Designing a nanobody against a MoaD/ThiS family protein

The target is a MoaD/ThiS family protein from Alphaproteobacteria: MRLVFLGKFGELAPESLHSPALPDGVRTLADLKGWIARQSPPLGRAMALTTTRVAVNQALVRDLSHPVAAGDEIAFLPPMSGG

The starting nanobody, numbered sequentially along its chain, is: QVQLVESGGGLVQAGGSLRLSCAASGRTLSDYTVGWFRQAQGKEREFVATIISSSGSTYYTNSVKGRFTISRDDATNTVYLQMNSLKPEDTAIYYCAARFGSLRILYYADGIYAYWGQGTQVTVSS

Here is the predicted structure of the unmutated complex.
């Protein structure tokens, strides 16, 4: 899978998180966020302290129950100012 | 870590042209989407143009379409903004910014860009 960390999340993300294998026991975006936080606690804290939006394969998703697959590209977006 | 340095700004008469450069060091820009933003004195920073990593697709704010062209030179690890038919309202500090990946949605949002240059002043006299 390909993980994209945008804005301030990109500054915190270690290189090893860009192209992980789908971890065992990770089925949803919620599971994936939990796994990311165990790999990088600073990134996990930043994503928990702010409203994080997620795009799966170029489409924003509304709900962290959304499934994930090994071939997915998943982007984590920090909050935008305004609007 | 990516370091960005803008250059090519200056004073130009209305109708003139400038070419801005954004030179990157630390990493190659091939996996990075690069954008140009500008901020006029007393105004909010606004999106100007972006070139998406991998695909090379470009997007422009409406007020610069047909006048500005963004391009990338992988050999020099540099992104350019060719600005033609400049108008006084183009006067601003121009910033280049980079983000990892090829996300196309929200391409205009400055909050998705992780790395920023220090800016270069463009002044267009009437």
């Amino acid at each position: 899978m390909r993980l994209v960390f945008l804005g301030k999340f990109g500054e915190l993300a270690p290189e090893s998180l860009h192209s992980p294998a789908l971890p065992d026991g990770v089925r949803t975006l919620a599971d994936l966020k939990g796994w990311i936080a165990r790999q990088s606690p600073p990134l996990g804290r930043a994503m928990a302290l702010t409203t994080t939006r997620v795009a799966v394969n170029q489409a924003l998703v509304r709900d962290l129950s959304h499934p994930v697959a090994a071939g997915d590209e998943i982007a984590f977006l920090p909050p935008m100012s305004g609007g | 870590q990516v370091q960005l340095v803008e250059s090519g700004g200056g004073l130009v008469q209305a109708g003139g042209s400038l070419r801005l450069s954004c030179a990157a060091s630390g990493r190659t820009l091939s996996d990075y989407t690069v954008g140009w933003f500008r901020q006029a004195q007393g105004k909010e920073r606004e999106f100007v143009a972006t070139i998406i990593s991998s695909s090379g697709s470009t997007y422009y704010t409406n007020s610069v379409k047909g006048r500005f062209t963004i391009s990338r030179d992988d050999a020099t690890n540099t992104v350019y903004l060719q600005m033609n038919s400049l108008k006084p309202e183009d006067t601003a500090i121009y910033y280049c910014a980079a983000r990892f990946g090829s996300l196309r949605i929200l391409y205009y949002a400055d909050g998705i860009y992780a790395y920023w240059g220090q800016g270069t002043q463009v002044t267009v006299s009437s």

All structures and changes in binding described here are computed predictions, and none has been checked by experiment.

The first design makes Gly111His/Ile112Phe/Tyr113Asn in the binder's CDR3 loop. Ile112 packs against target Leu6 and Met80 and forms a backbone-to-backbone hydrogen bond with Gly7, which both its neighbours graze. Do these substitutions reduce predicted affinity? Yes, it seems to decrease. The model cannot place the variant reliably. Added bulk may disturb the close backbone approach, though no single substitution can be blamed. The start remains the running best.

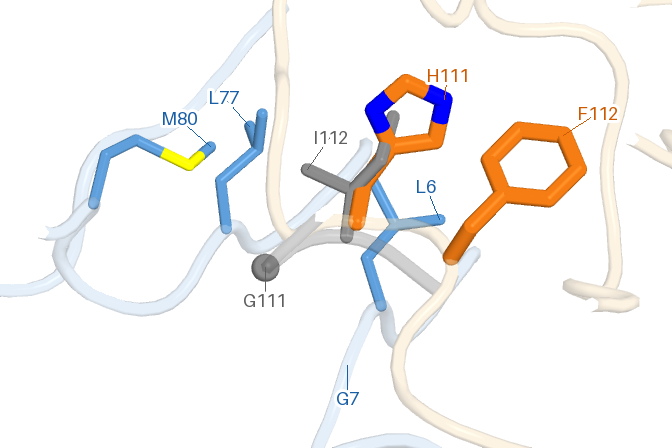
Ile112Phe and Gly111His, overlaid on the earlier pose near target Leu6, Gly7 and Met80, with old side chains gray, new ones orange and target residues blue. Only one of the repeated predictions is pictured each time, with dashes for its possible hydrogen bonds; a bond that most other predictions lack is treated as absent in the text.

Ser102, also in CDR3, hydrogen-bonds through its backbone to target Gln58. Is predicted binding impaired by Ser102Asn? No, it is preserved. Asparagine makes the same bond, which probably depends little on the side chain. Ser102 stays.

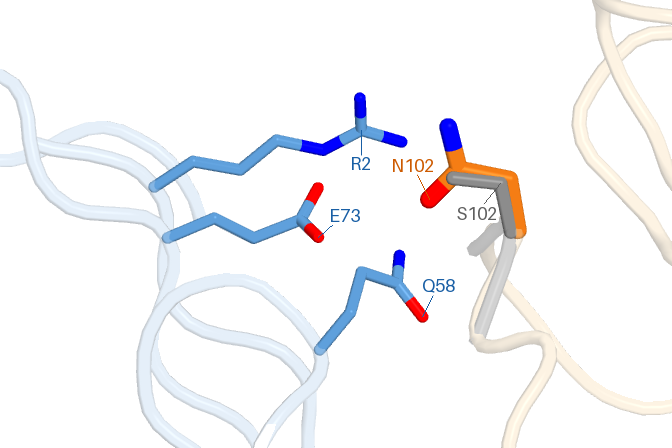
Ser102Asn with target Arg2, Gln58 and Glu73.

Binder Leu103 rests against target Gln58, Ala75 and Leu77, while Leu106 brushes Arg53, Leu77 and Met80. Is Leu103Tyr/Leu106Gln worth synthesizing for tighter binding? No, it is predicted to bind worse. No dependable pose emerges. Tyrosine may be too large for this largely nonpolar patch, or glutamine too polar, and both leucines are retained.

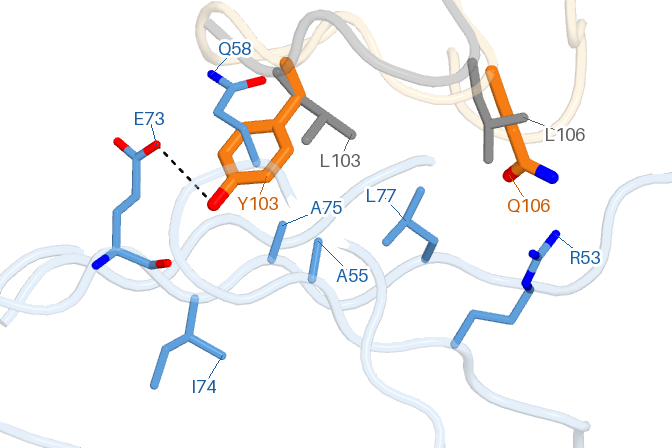
Leu103Tyr/Leu106Gln with target Arg53, Gln58, Ala75 and Leu77.

Arg99 in CDR3 lies against Leu6, on a target strand. Is the Arg99Tyr variant a stronger binder? Yes, it is predicted to be stronger. Tyrosine packs on the same leucine, and a neutral ring plausibly suits that hydrophobic partner better than a flexible, charged chain. This design becomes the running best.

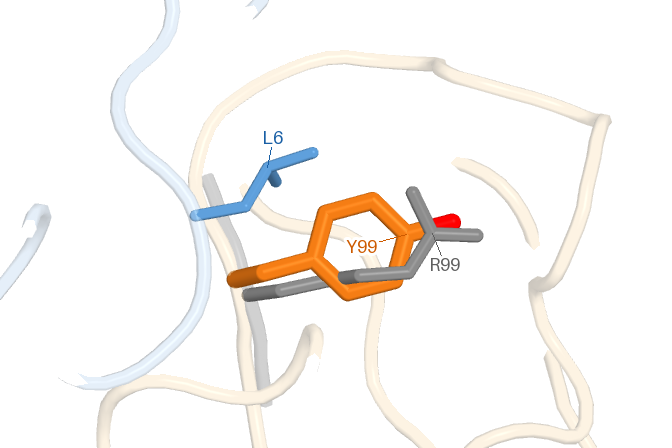
Arg99Tyr with target Leu6.

Binder Ile105 contacts Leu60 in a target loop, whereas Ala109 has no lasting partner. Would swapping the running best for Ile105Arg/Ala109Gln improve our hit? No, the prediction is a setback, and the pair is dropped. The variant's placement is uncertain. A charge facing leucine is a plausible cause, although Ala109Gln could contribute.

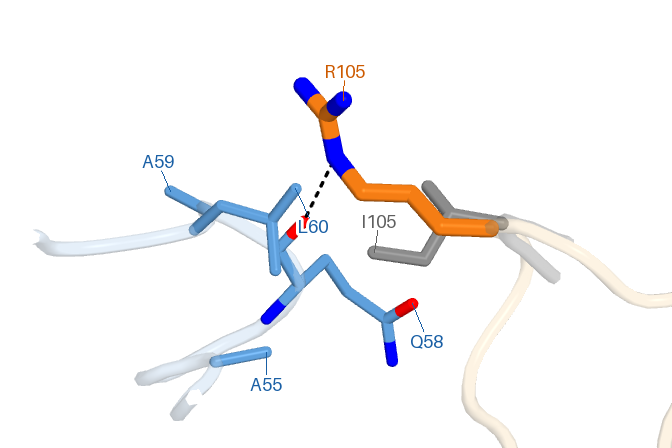
Ile105Arg with target Ala55, Gln58 and Leu60.

Next comes Arg27Lys/Phe100Ile/Ser102Ala. Arg27 in CDR1 forms a salt bridge with target Glu15, Phe100 covers Arg2, Val4 and His18, and Ser102 bonds to Gln58. Does the trio reduce modelled affinity? No, it seems steady. Lysine keeps the salt bridge and alanine the backbone bond, while Ile100 only skims the target strand. The reduced packing has no evident net cost, and the running best stands.

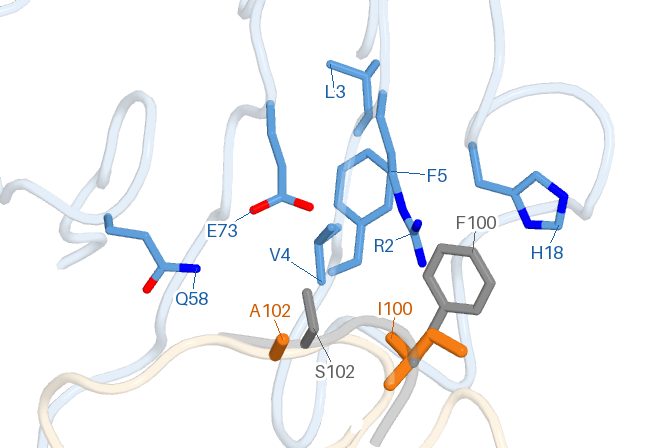
Phe100Ile and Ser102Ala with target Arg2, Val4, His18 and Gln58.

Binder Gly111 makes only glancing contact with target Gly7, Pro78 and Met80. Is computed binding impaired by Gly111Asp? No, it is preserved. Aspartate packs on Met80 and Ser81 and hydrogen-bonds to Ser81, while binder Ile105 gains contact with Gln58. The cost of stripping water from a carboxylate may cancel these gains. Glycine is kept.

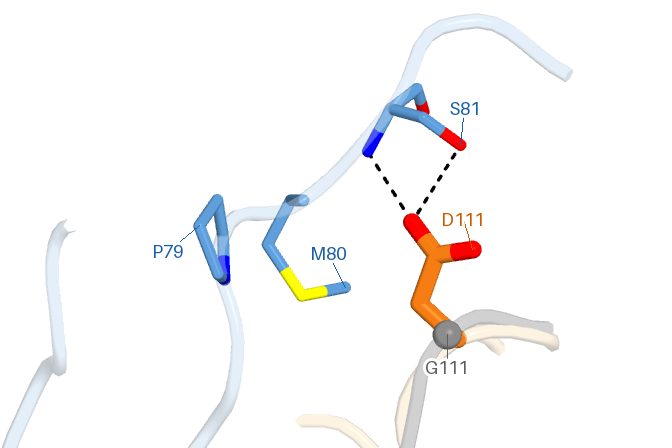
Gly111Asp with target Pro79, Met80 and Ser81.

The ring of binder Phe100 spans target Arg2, Val4 and His18. Is Phe100Gln worth making for tighter binding? Probably not, as predicted binding looks unchanged. Glutamine hydrogen-bonds to His18, perhaps offsetting the lost ring contacts, and binder Arg27 stops packing on Glu15. The substitution is not adopted.

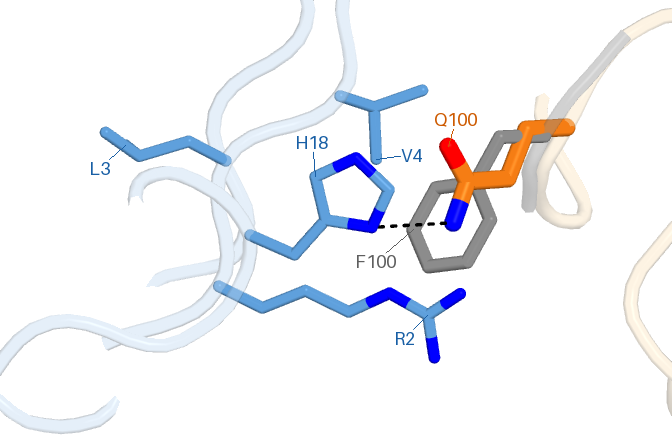
Phe100Gln with target Arg2, Val4 and His18.

Asp110 in CDR3 has no persistent contact with the target. Is the Asp110Ser variant a stronger binder? No, it is expected to bind about as well. Serine finds no partner either, so this position probably contributes little, and aspartate stays.

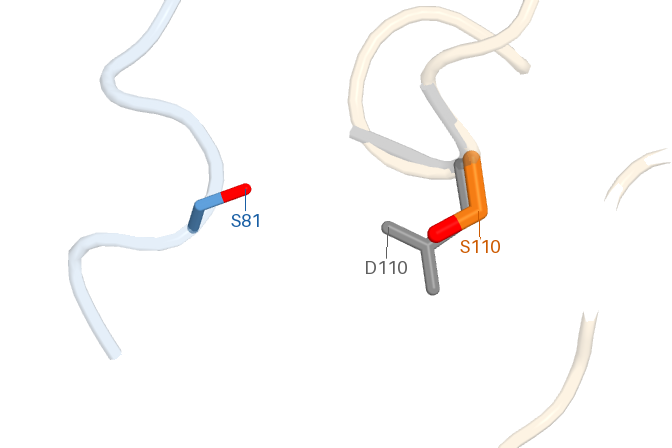
Asp110Ser with target Ser81.

Binder Arg104 packs on target Gln58 and hydrogen-bonds to it through the backbone, while Tyr115 lightly touches Gly10. Would moving to Arg104Pro/Tyr115Thr improve our hit? No, it is a large predicted setback and is discarded. The model finds no convincing arrangement. Proline lacks an amide hydrogen and restricts the backbone, so it may disrupt the hold on Gln58, but losing the tyrosine could matter too.

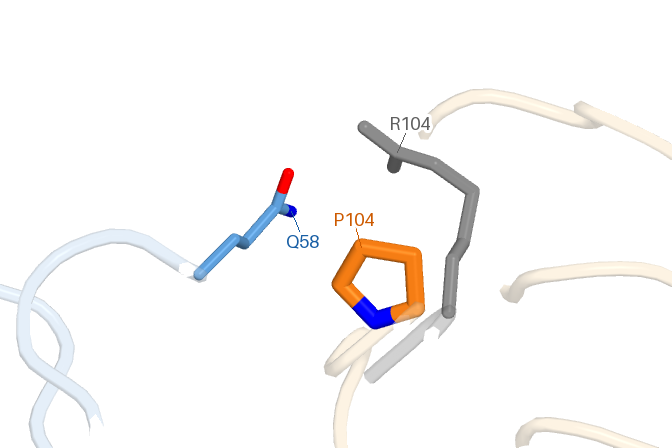
Arg104Pro with target Gln58.

Gly101 in CDR3 just reaches target Arg2. Does Gly101Asn reduce predicted affinity? Yes, it seems to decrease, so glycine stays. The variant cannot be positioned with confidence. So faint a contact hardly explains the loss; the loop may need glycine's small size or its unusual backbone angles.

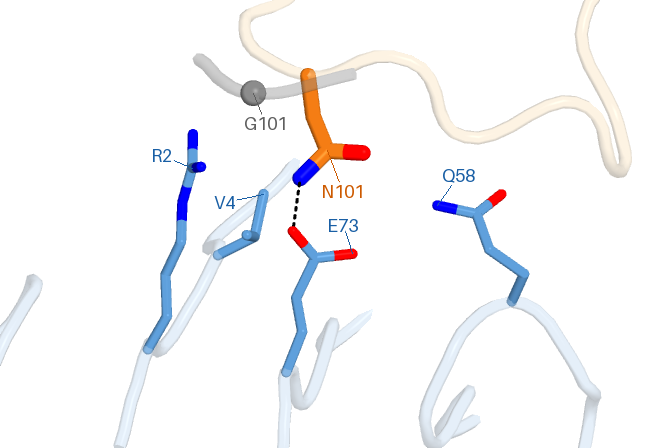
Gly101Asn with target Arg2, Val4, Gln58 and Glu73.

Phe100Tyr/Ile105Phe alters the binder residue over target Arg2, Val4 and His18 and the one against Leu60. Is modelled binding impaired? Not at all; it is enhanced. Tyr100 packs on Arg2 and His18, and Phe105 spreads across Ala55, Gln58 and Leu60, while binder Leu103 loses contact with Gln58. Broader coverage at 105 and a more polar ring at 100 could each help. Both enter the running best.

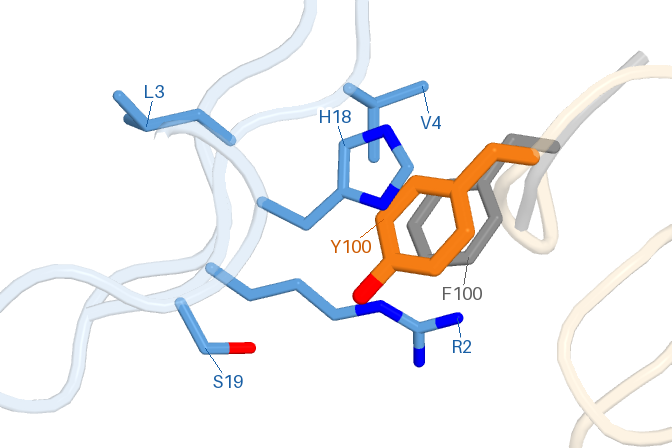
Phe100Tyr with target Arg2, Val4, His18 and Ser19.

Binder Tyr100 now lies against target Arg2 and His18. Is Tyr100Gln worth synthesizing for tighter binding? No, it is predicted to bind far worse, and tyrosine is retained. No trustworthy pose is found. Glutamine was tolerated here when 105 was isoleucine, so the loop carrying Phe105 may depend more on a ring at 100. A substitution's effect can change with its neighbours.

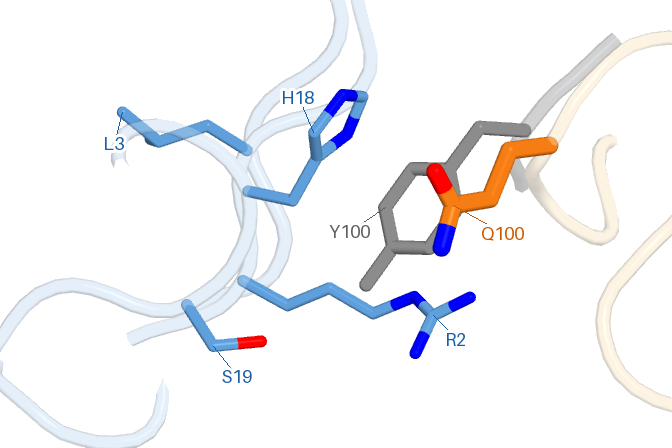
Tyr100Gln with target Arg2, His18 and Ser19.

Asp31 in CDR1 and Ser53 in CDR2 both sit at the fringe of target Arg2. Is Asp31Asn/Ser53Arg a stronger binder? No, it is predicted to be weaker and is set aside. Asn31 still only grazes Arg2, while the binder's Arg53 brings a positive charge close to it. Repulsion is a likely reason, possibly compounded by removing the aspartate's negative charge.

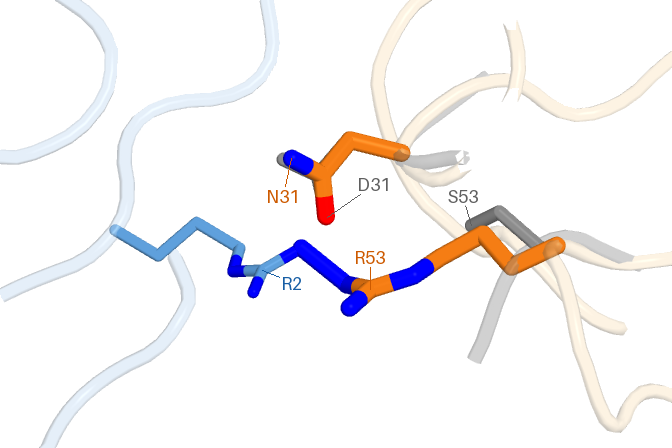
Asp31Asn/Ser53Arg with target Arg2.

In the running best, Leu103 now packs on target Leu6. Would swapping in Leu103Met improve our hit? No, it is a lateral change in the prediction and is not taken up. Methionine touches both Leu6 and Ala75, but the two similarly sized hydrophobic side chains seem to serve equally well.

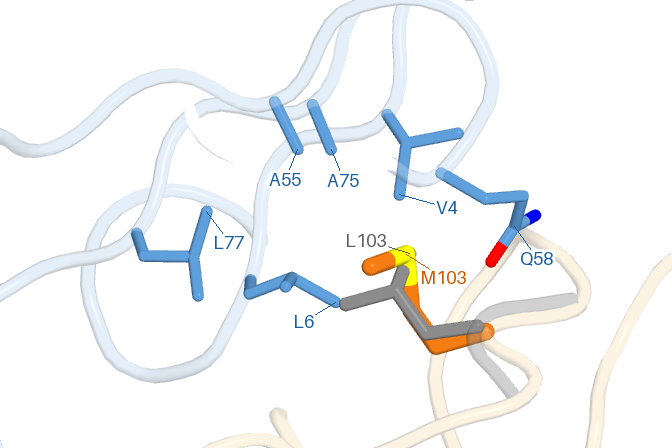
Leu103Met with target Leu6, Ala75 and Leu77.

Ser102Gln/Leu103Met/Gly111Tyr changes the binder residue bonded to target Gln58, the leucine on Leu6, and the glycine near Pro78 and Met80. Does it reduce computed affinity? No, affinity seems to increase. Gln102 keeps the backbone bond, Met103 reaches Leu6 and Ala75, and Tyr111 lies across Pro78, Pro79 and Met80, although binder Ile112 loses Met80. Aromatic rings pack well on proline, and Leu103Met alone was neutral, so Tyr111 is a plausible contributor, though it is never tested alone. All three are carried forward.

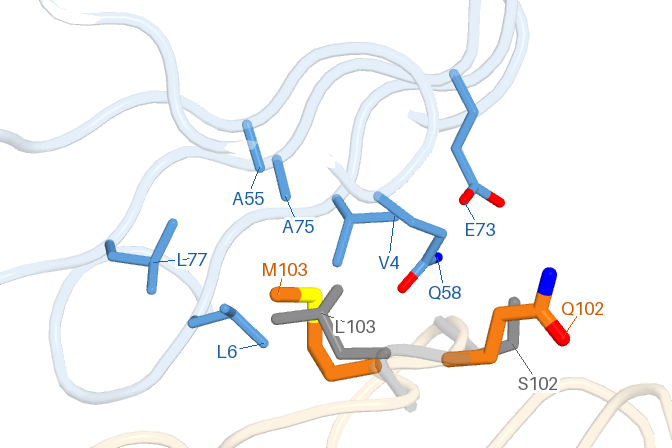
Ser102Gln and Leu103Met with target Leu6, Gln58 and Ala75.

Binder Asp31 makes only marginal contact with target Arg2. Is predicted binding impaired by Asp31Tyr? Not at all; it is enhanced. Tyrosine packs on Arg2 and Glu73 and hydrogen-bonds to Glu73, and binder Tyr100 gains a hydrogen bond to Ser19. The longer, neutral side chain probably suits this pair of opposite charges, offering a ring to the arginine and a hydroxyl to the glutamate. The substitution is kept.

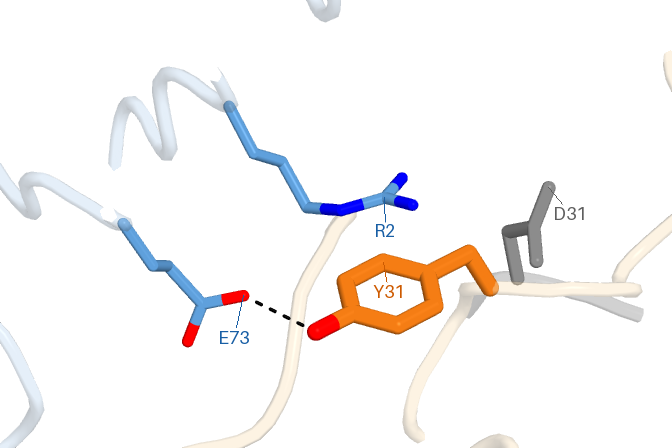
Asp31Tyr with target Arg2 and Glu73.

The best design overall carries Asp31Tyr/Arg99Tyr/Phe100Tyr/Ser102Gln/Leu103Met/Ile105Phe/Gly111Tyr. It is predicted to bind far better than the start, and its interface is modelled with confidence.

Its sequence is: QVQLVESGGGLVQAGGSLRLSCAASGRTLSYYTVGWFRQAQGKEREFVATIISSSGSTYYTNSVKGRFTISRDDATNTVYLQMNSLKPEDTAIYYCAAYYGQMRFLYYADYIYAYWGQGTQVTVSS

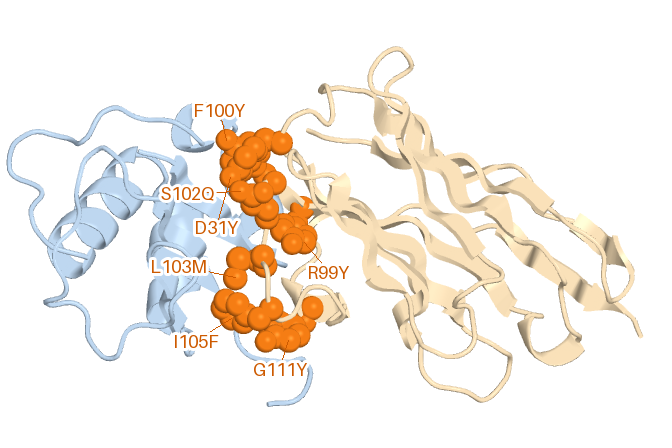
The final complex, with the target pale blue, the binder pale orange and the side chains that differ from the start as orange spheres.

For this target, the predictions favor a binder that covers the exposed strands and nearby loops with aromatic and hydrophobic side chains, mostly from CDR3. Target Leu6 takes Tyr99, Ile112 and a leucine or methionine at 103. Phe105 covers Leu60 and Gln58, and Tyr111 covers Pro78 through Met80. Around target Arg2, the favored residues are tyrosines at 31 and 100, which combine packing with hydrogen bonds to Glu73 and Ser19 respectively.

The modelled interface also keeps a positive residue at binder position 27 for target Glu15, and backbone hydrogen bonds from 102 and 104 to Gln58 and from 112 to Gly7. Binder Ala114 and Tyr115 add contacts around Gly10, while positions 102 and 110 appear permissive.

The predictions argue against asparagine in place of Gly101 and against glutamine at 100 once Phe105 is present. With less certainty, because these were tested only in combination, they discourage positive charge near target Arg2 or Leu60, proline at binder position 104, and aromatic rings at 103 or 112.